Engineer: The target is trehalose 6-phosphate phosphatase from Thermaceae: MRVENPLFLLDYDGTLAPIAPRPEEAFPHPEALEVLRALMARYPLYVITGRRVADLARLLPLPGLRVVGGHGLEEGQVGGESRLLFPVDLGPLRRVLPSCPGVWLEDKGFALAFHYRGAEDEPRARACLEGWLSAHEDLLRALGLEALRGKKVLEIKPKGASKGEAVLRLLPRHPGHTPVYIGDDATDESAFQALKGRGLTLKVGPGPTLAEGRLGDVEAVLAYLKSYL

The starting minibinder is: QDDEFDDEARRLIRELRRLARQLAEETDDDAIRELIEEVYEALDELEDIFEDGLNEELFEAYARRVLDYFARARRR

Co-folded model of the target and the binder:
Amino acid sequence: MRVENPLFLLDYDGTLAPIAPRPEEAFPHPEALEVLRALMARYPLYVITGRRVADLARLLPLPGLRVVGGHGLEEGQVGGESRLLFPVDLGPLRRVLPSCPGVWLEDKGFALAFHYRGAEDEPRARACLEGWLSAHEDLLRALGLEALRGKKVLEIKPKGASKGEAVLRLLPRHPGHTPVYIGDDATDESAFQALKGRGLTLKVGPGPTLAEGRLGDVEAVLAYLKSYL
Amino acid sequence: QDDEFDDEARRLIRELRRLARQLAEETDDDAIRELIEEVYEALDELEDIFEDGLNEELFEAYARRVLDYFARARRR
């Protein structure tokens, strides 16, 4: 299924790169850099990711590549500057961090991610984090924050930040283009919903989806993208 | 988002987490414990779909995935 004048909106993890055990090891498909470079010369293209722009740039060192990071909280270019789109005050939260054995903090600036993968007792670590979350529910609400539950991670981020909100913000910048969104997991479903009846949406891999179509895996994503060259 | 649907969805998530804990307490089998981890991951995705306020049809589809993992774990 093809569109004539695409605006490409591409997830990274599980879409342009196989899922890796460690975030820094999620190297792109071998053809991704060349294919993306060729597509960028012809069409508007963004990577839409939960990663920081700086973190994505280390994995996809393709200068000029436009990136929306943090599920919509950050926007920038590889090799250029990035900016935070939502003012975020995490200071009060940094003063009440959980003391949960085996949990380590990834401070993204715009979000706090509490990782419990590899804790000696992961269920106990998770329960500790949920207790902490419950105890600070009012603070999170007052700061406009919410929890996102990932794989062995609890992340506190601003409410309203979603891939769906991000793509809707991008559409007016590219009049006359039809959005093509490709993504693999639950965080991409908000983009599929936002683009319903407005473009082409493609889910990578199995599982329930609001997307209009499906691609089998990362290899199929690259084949699909190459068909535009 | 419908208030009645929200209340029912919250109750379902709580009950599924309770059942997952119960199953984990009843087993020593490593294969079953791996399936229970899949259940927890699926429940986390279900809760995120719910918190994002996405549609009921998607919620029900994610809930069915959780139940499928449960069924596989109980057969062992």

Analyst: Every structure and effect described here comes from computational prediction, not measurement.

Engineer: What does p.Asn55Gly do in the binder?

Analyst: The modelled interface improves, making this design the current lead. Asn55, in the loop between helices 2 and 3, only grazes target Gln193 and Leu210, and glycine makes no lasting contact. The contacts don't explain the gain.

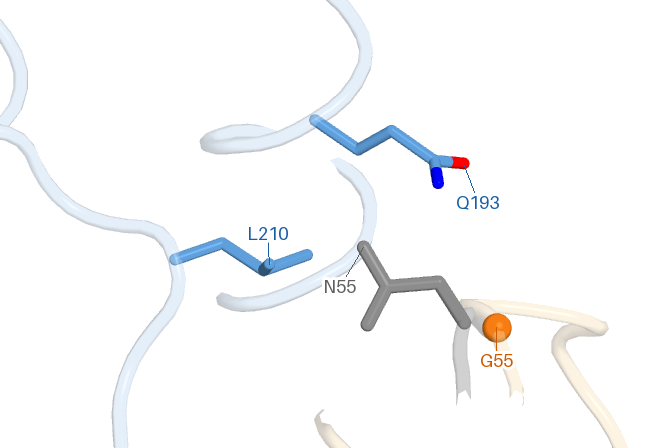
Binder p.Asn55Gly beside target Gln193 and Leu210, with the old side chain gray, the new one orange and target residues blue. Here and below, any dashes link polar atoms that lie close in one sampled model; the text follows the consensus of the predictions, so the two can differ.

Engineer: And adding p.Asp48Asn/p.Gly55Pro?

Analyst: The modelled interface improves, and both mutations are kept. On helix 2, Asn48 sheds aspartate's charge while retaining its hydrogen bond to the backbone of target Arg149 and its packing on Leu148. Pro55 rests against target Gln193 and Leu210, which glycine does not, and may stiffen the loop. Either change could be responsible.

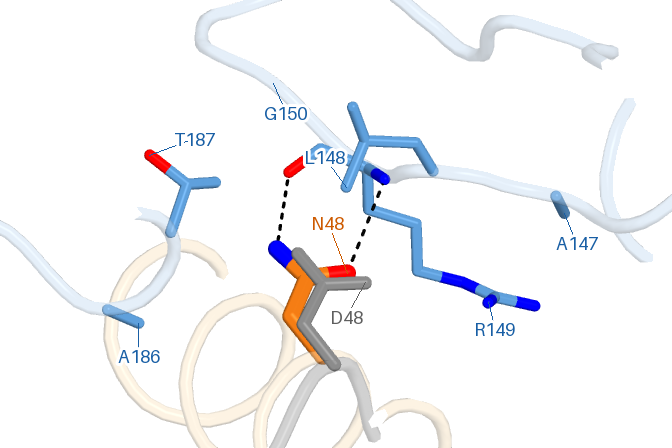
Binder p.Asp48Asn with target Leu148, Arg149 and Ala186.

Engineer: How does p.Ala24Asn/p.Glu37Gly/p.Leu58Phe fare?

Analyst: The modelled interface deteriorates sharply, so the current lead stands. The binder adopts a different pose, with none of the new residues in steady contact. Ala24's slight touch on target Pro123 goes, as do Glu37's salt bridge to target Lys152 and Leu58's packing against target Glu189, Pro208, Thr209 and Leu210. Blame cannot be assigned to one mutation.

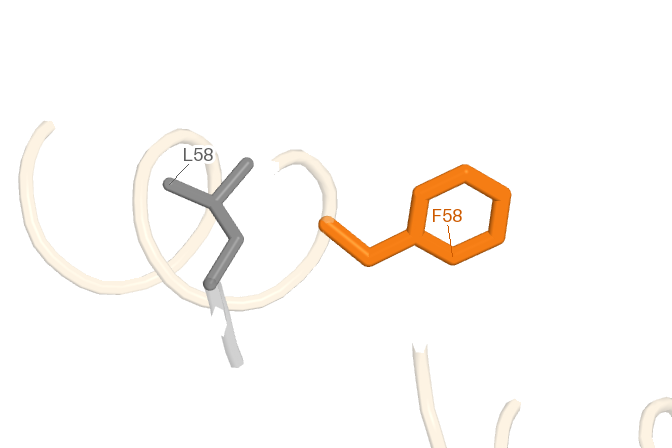
Binder p.Leu58Phe, with the old binder laid onto the new pose and no target residue near enough to draw.

Engineer: What about p.Arg21Tyr/p.Asp52Leu?

Analyst: With this pair the modelled interface improves, giving a new current lead. Tyr21 on helix 1 lies against target Ala127, as arginine does. On helix 2, an aspartate close to the target's acidic Glu146 gives way to a leucine packed against target Leu148, Ala186 and Thr187. Trading repulsion for hydrophobic contact plausibly helps, though the tyrosine may contribute. Binder Glu45 also gains a hydrogen bond to the Ala186 backbone.

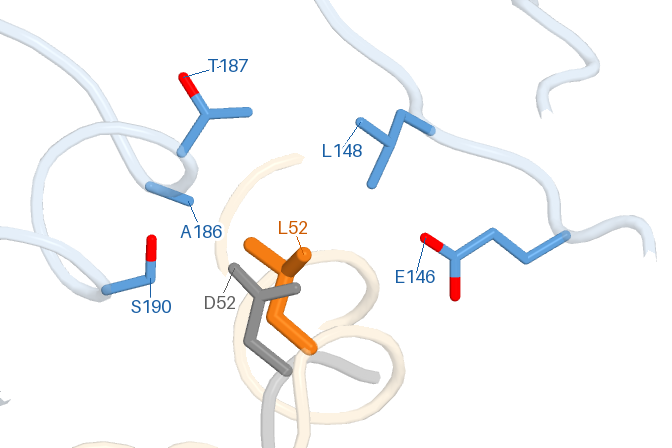
Binder p.Asp52Leu among target Glu146, Leu148, Ala186 and Thr187.

Engineer: What happens with p.Glu37Gln/p.Tyr40Leu/p.Pro55Thr?

Analyst: The modelled interface deteriorates severely, and the design is dropped. Neutral Gln37 cannot form the salt bridge to target Lys152, and Leu40 loses the aromatic ring's packing on target Pro123 and Arg126. Thr55 gains a hydrogen bond involving backbone with target Gln193 but leaves Leu210. The combined losses seem to outweigh that bond.

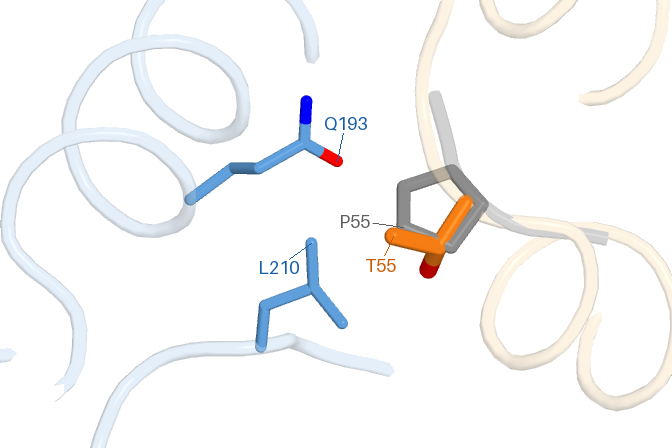
Binder p.Pro55Thr beside target Gln193 and Leu210.

Engineer: And p.Glu37Asp/p.Asp44Tyr/p.Leu54Gln?

Analyst: Here the modelled interface deteriorates greatly, and none is kept. Asp37 still pairs with target Lys152. Tyr44 hydrogen-bonds to target Tyr116 and Arg126, but gives up aspartate's salt bridge to that arginine. In the loop, Leu54 covers target Glu189, Ser190 and Gln193, whereas glutamine reaches only Glu189. The lost charge pair and thinner packing are both suspects.

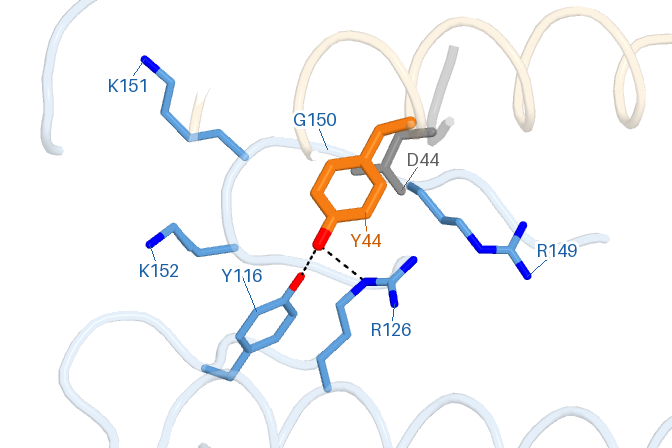
Binder p.Asp44Tyr with target Tyr116, Arg126 and Arg149.

Engineer: What comes of p.Glu47Ala/p.Asn48Glu/p.Leu52Tyr?

Analyst: A large deterioration of the modelled interface leaves the current lead in place. Ala47 forfeits salt bridges to target Arg126 and Arg149. The longer Glu48 keeps the hydrogen bond to the Arg149 backbone, but its packing shifts from that residue to target Ala186. Tyr52 leaves target Leu148 and Ala186 for Ser162 and Ser190, while still touching Thr187. The larger side chains may fit poorly here.

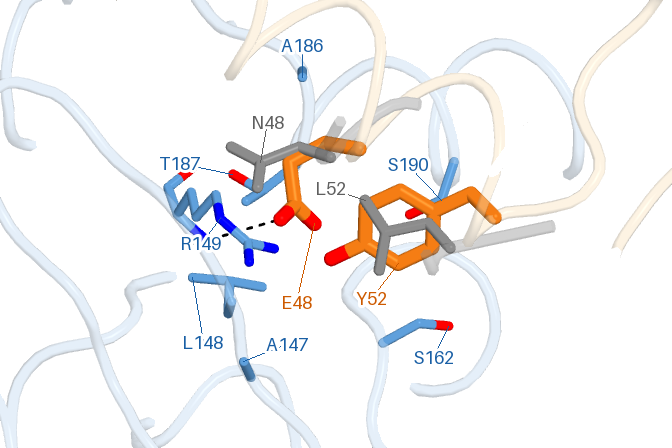
Binder p.Asn48Glu/p.Leu52Tyr with target Leu148, Arg149, Ser162, Ala186 and Thr187.

Engineer: How about p.Glu37Leu/p.Leu43Trp?

Analyst: The modelled interface deteriorates markedly, so both are discarded. Leu37 exchanges the salt bridge with target Lys152 for packing on Pro123. Trp43, despite its bulk, only brushes target Arg126, just as leucine does. Losing the charge pair is a plausible cause, though the tryptophan cannot be cleared.

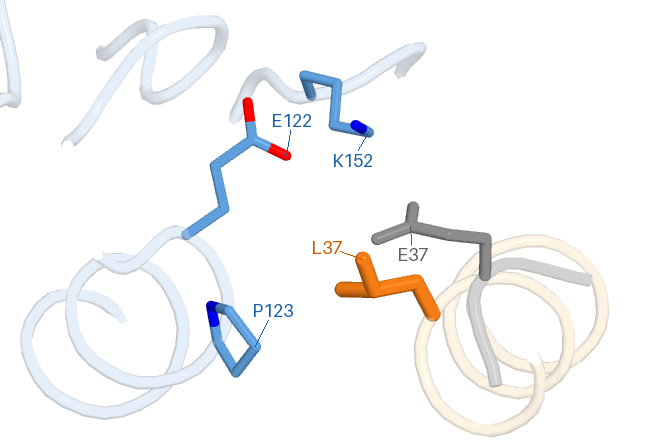
Binder p.Glu37Leu near target Glu122, Pro123 and Lys152.

Engineer: What does p.Arg17Gln/p.Gln22Arg/p.Glu47Ala give?

Analyst: The modelled interface improves, and all three enter the current lead. Arg17 on helix 1 pairs with target Glu130 but sits near the positive Arg149; neutral glutamine hydrogen-bonds to both Glu130 and Arg126 of the target. Ala47 surrenders its salt bridges, yet escapes repulsion from Glu130 and still packs on Arg149. Position 22 makes no steady contact either way. Elsewhere, binder Arg14 and Glu41 gain salt bridges to target Glu137 and Lys151, respectively. Neutral residues may suit this patch of mixed charges, and Ala47 alone seems unlikely to explain its earlier design's decline.

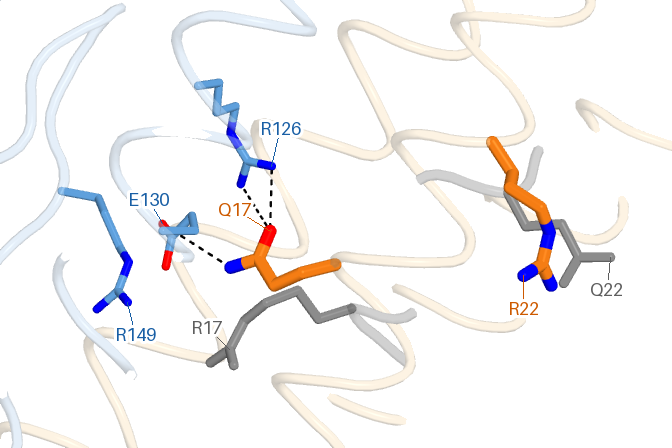
Binder p.Arg17Gln/p.Gln22Arg with target Arg126, Glu130 and Arg149.

Engineer: And p.Tyr40Phe/p.Glu51Thr/p.Arg65Val?

Analyst: The modelled interface is essentially unchanged, and the current lead stays. Phe40 preserves the packing on target Arg126, as Val65 on helix 3 does on target Pro208. Thr51 packs against target Glu146 without glutamate's repulsion, but loses a hydrogen bond to the Ala147 backbone. These effects may cancel.

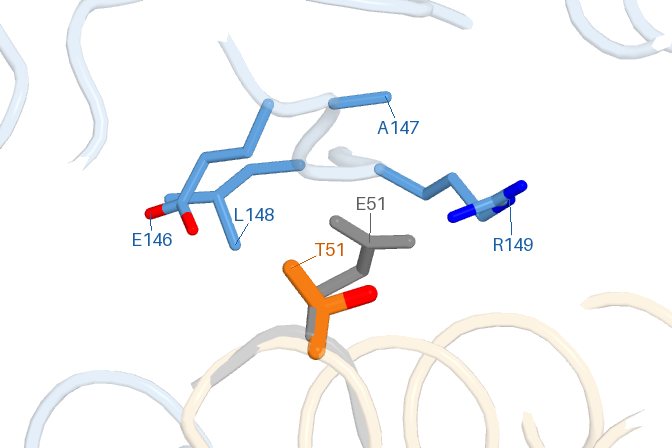
Binder p.Glu51Thr beside target Glu146 and Ala147.

Engineer: What is the effect of p.Arg10Lys/p.Gln17Lys?

Analyst: The modelled interface deteriorates, and neither is adopted. Lys17 forms a salt bridge with target Glu130, but loses glutamine's hydrogen bonds and puts positive charge back near target Arg149, which may be the cost. Lys10 makes no steady contact, whereas arginine lies near target Arg141. Binder Glu37 also switches partners, from target Lys152 to Arg126.

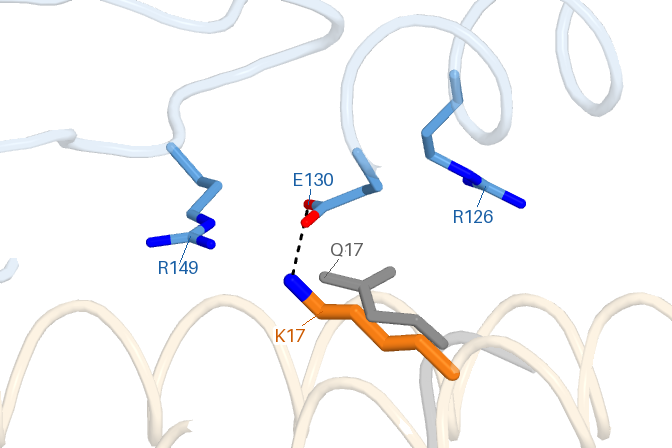
Binder p.Gln17Lys with target Arg126, Glu130 and Arg149.

Engineer: How does p.Ala24Asn/p.Tyr62His turn out?

Analyst: The modelled interface deteriorates drastically, and the pair is rejected. No reliable pose emerges, so new contacts cannot be read. In the current lead, Ala24 sits against target Pro123, while Tyr62 packs on target Pro208 and hydrogen-bonds to its backbone. A larger, polar residue at 24 may fit badly, but both sites change together.

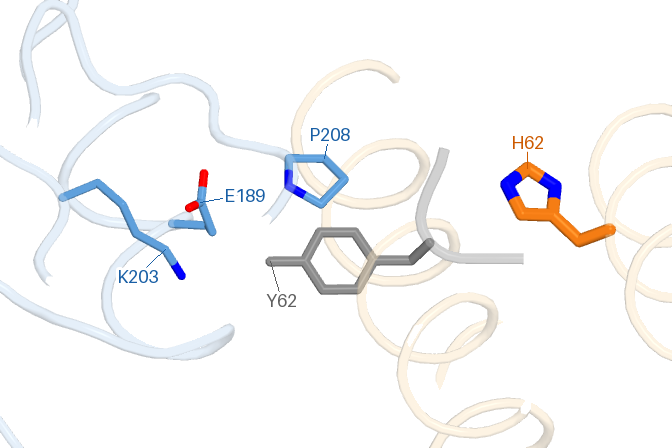
Binder p.Tyr62His laid onto the earlier pose, near target Glu189, Lys203 and Pro208.

Engineer: And p.Glu41Val/p.Ala47Glu/p.Leu54Lys?

Analyst: The modelled interface deteriorates steeply, so the current lead holds. The binder's placement is too uncertain to interpret. The mutations remove the acid that pairs with target Lys151, restore a charge at 47, and replace the leucine lying across target Glu189, Ser190 and Gln193. Earlier leads accommodate Glu47, which points tentatively to the other two.

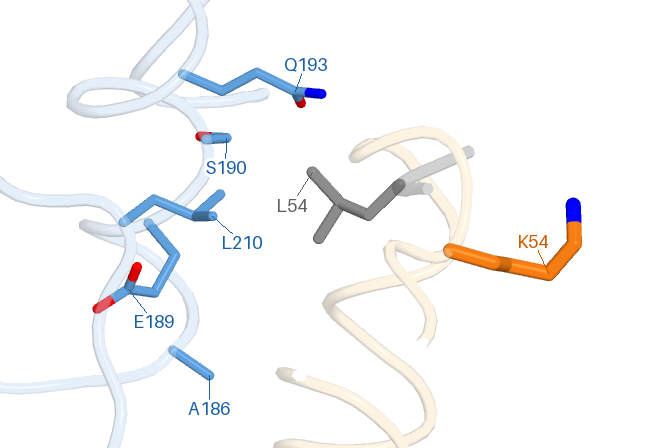
Binder p.Leu54Lys with target Glu189, Ser190 and Gln193.

Engineer: What about p.Tyr62His/p.Tyr69Ala?

Analyst: The modelled interface holds about level, and the current lead is retained. Histidine, also a ring able to donate a hydrogen bond, reproduces tyrosine's packing and backbone bond at target Pro208. Position 69 has no steady contact before or after. This shifts suspicion for the p.Ala24Asn/p.Tyr62His result toward Asn24.

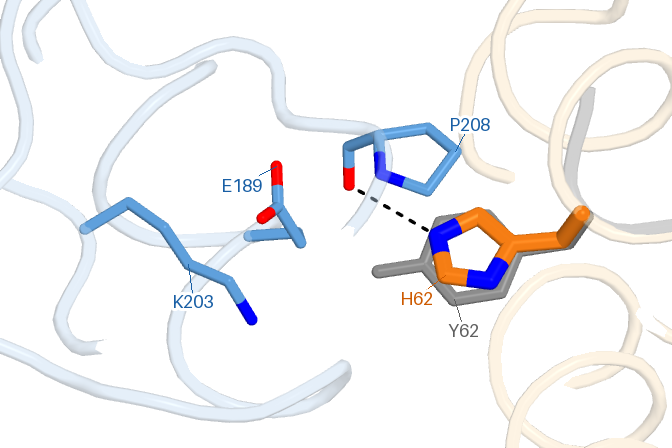
Binder p.Tyr62His near target Glu189, Lys203 and Pro208.

Engineer: What does p.Asp7Pro/p.Arg65Val do?

Analyst: The modelled interface deteriorates, and the design is set aside. Val65 still touches target Pro208, and neither residue at 7 has a steady target contact. However, binder Gln17 loses its hydrogen bond to target Arg126, and binder Glu41 its salt bridge to target Lys151. Since Val65 appears earlier without a net cost, proline disturbing helix 1 is a reasonable guess.

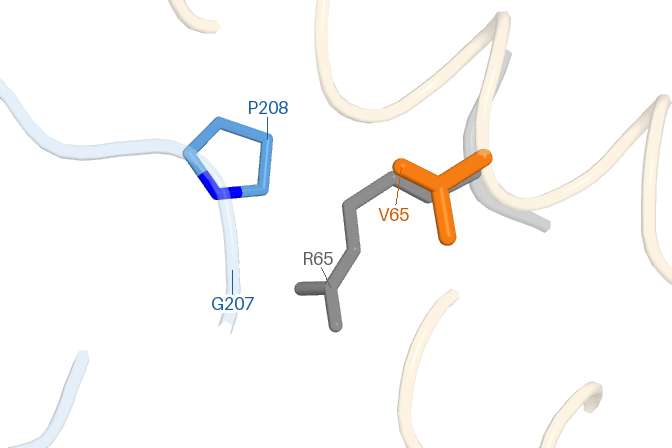
Binder p.Arg65Val beside target Gly207 and Pro208.

Engineer: And p.Asn48Gln alone?

Analyst: The modelled interface deteriorates heavily, so Asn48 stays. Glutamine keeps the hydrogen bond to the backbone of target Arg149, but leaves Leu148 and touches Ala186 instead. Binder Gln17 also loses its bond to target Arg126. The chemistry is the same with one more methylene, so length appears to matter, consistent with the poor result for the design carrying Glu48.

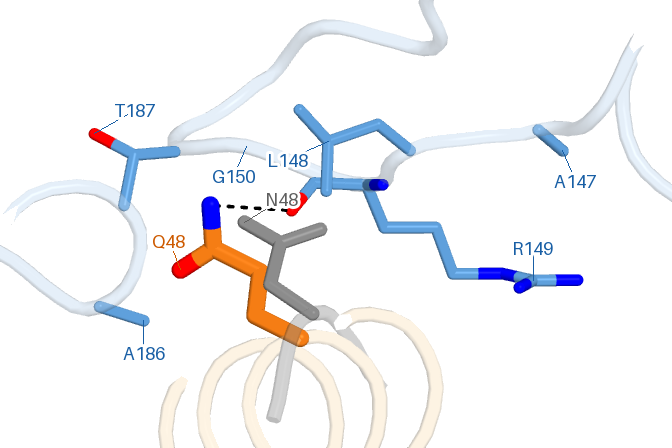
Binder p.Asn48Gln with target Leu148, Arg149 and Ala186.

Engineer: How does p.Arg10Lys/p.Tyr62His fare?

Analyst: The modelled interface deteriorates, and the current lead remains. Lys10 stays near the like-charged target Arg141, and His62 preserves the contacts with target Pro208. Elsewhere, binder Gln17 loses its bond to target Arg126, and binder Leu54 slips off target Gln193. Both designs with Lys10 decline, but contacts at the mutated sites don't explain this result.

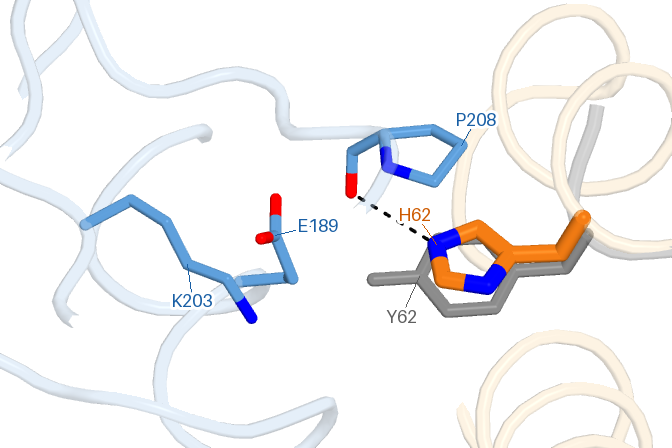
Binder p.Tyr62His with target Glu189, Lys203 and Pro208.

Engineer: Which design is best overall?

Analyst: The one carrying p.Arg17Gln/p.Arg21Tyr/p.Gln22Arg/p.Glu47Ala/p.Asp48Asn/p.Asp52Leu/p.Asn55Pro. Its modelled interface is confidently predicted and greatly improved over the start, though real binding is unknown.

Its sequence is: QDDEFDDEARRLIRELQRLAYRLAEETDDDAIRELIEEVYEALDELANIFELGLPEELFEAYARRVLDYFARARRR

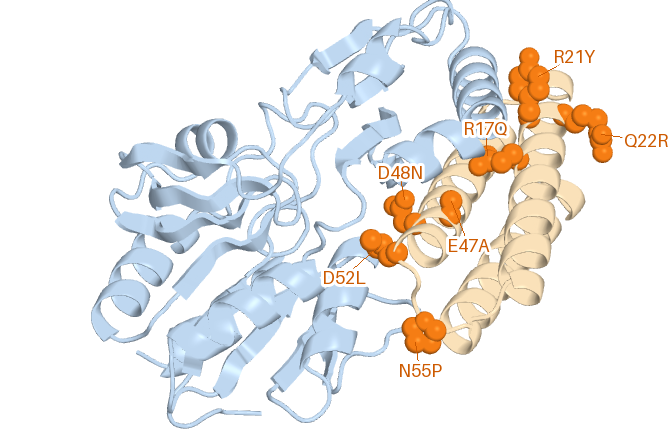
The final complex, with the target pale blue, the binder pale orange and side chains that differ from the start as orange spheres.

Engineer: What does this target want from a binder?

Analyst: The predictions favor a short side chain at binder position 48, with asparagine hydrogen-bonding to the target's Arg149 backbone and packing on Leu148. They also favor nonpolar packing along helix 2, the loop and helix 3: Leu52 against target Leu148 and Thr187, Leu54 across Glu189 to Gln193, Pro55 by Leu210, and Leu58 and a hydrogen-bonding ring at 62 against Pro208.

Around the mixed charges of target Arg126, Glu130 and Arg149, they favor neutral Gln17 and Ala47, with an aromatic ring at 40. The binder's acidic Glu37, Glu41 and Asp44 pair with target Lys152, Lys151 and Arg126, respectively, while its small Ala24 and aromatic Tyr21 meet target Pro123.

The clearest thing to avoid is lengthening residue 48. Less certainly, because these mutations come in groups, the predictions disfavor replacing those acids, positive charge at 17, asparagine at 24, polar residues at 54, aromatic bulk at 52 or 58, and proline within helix 1.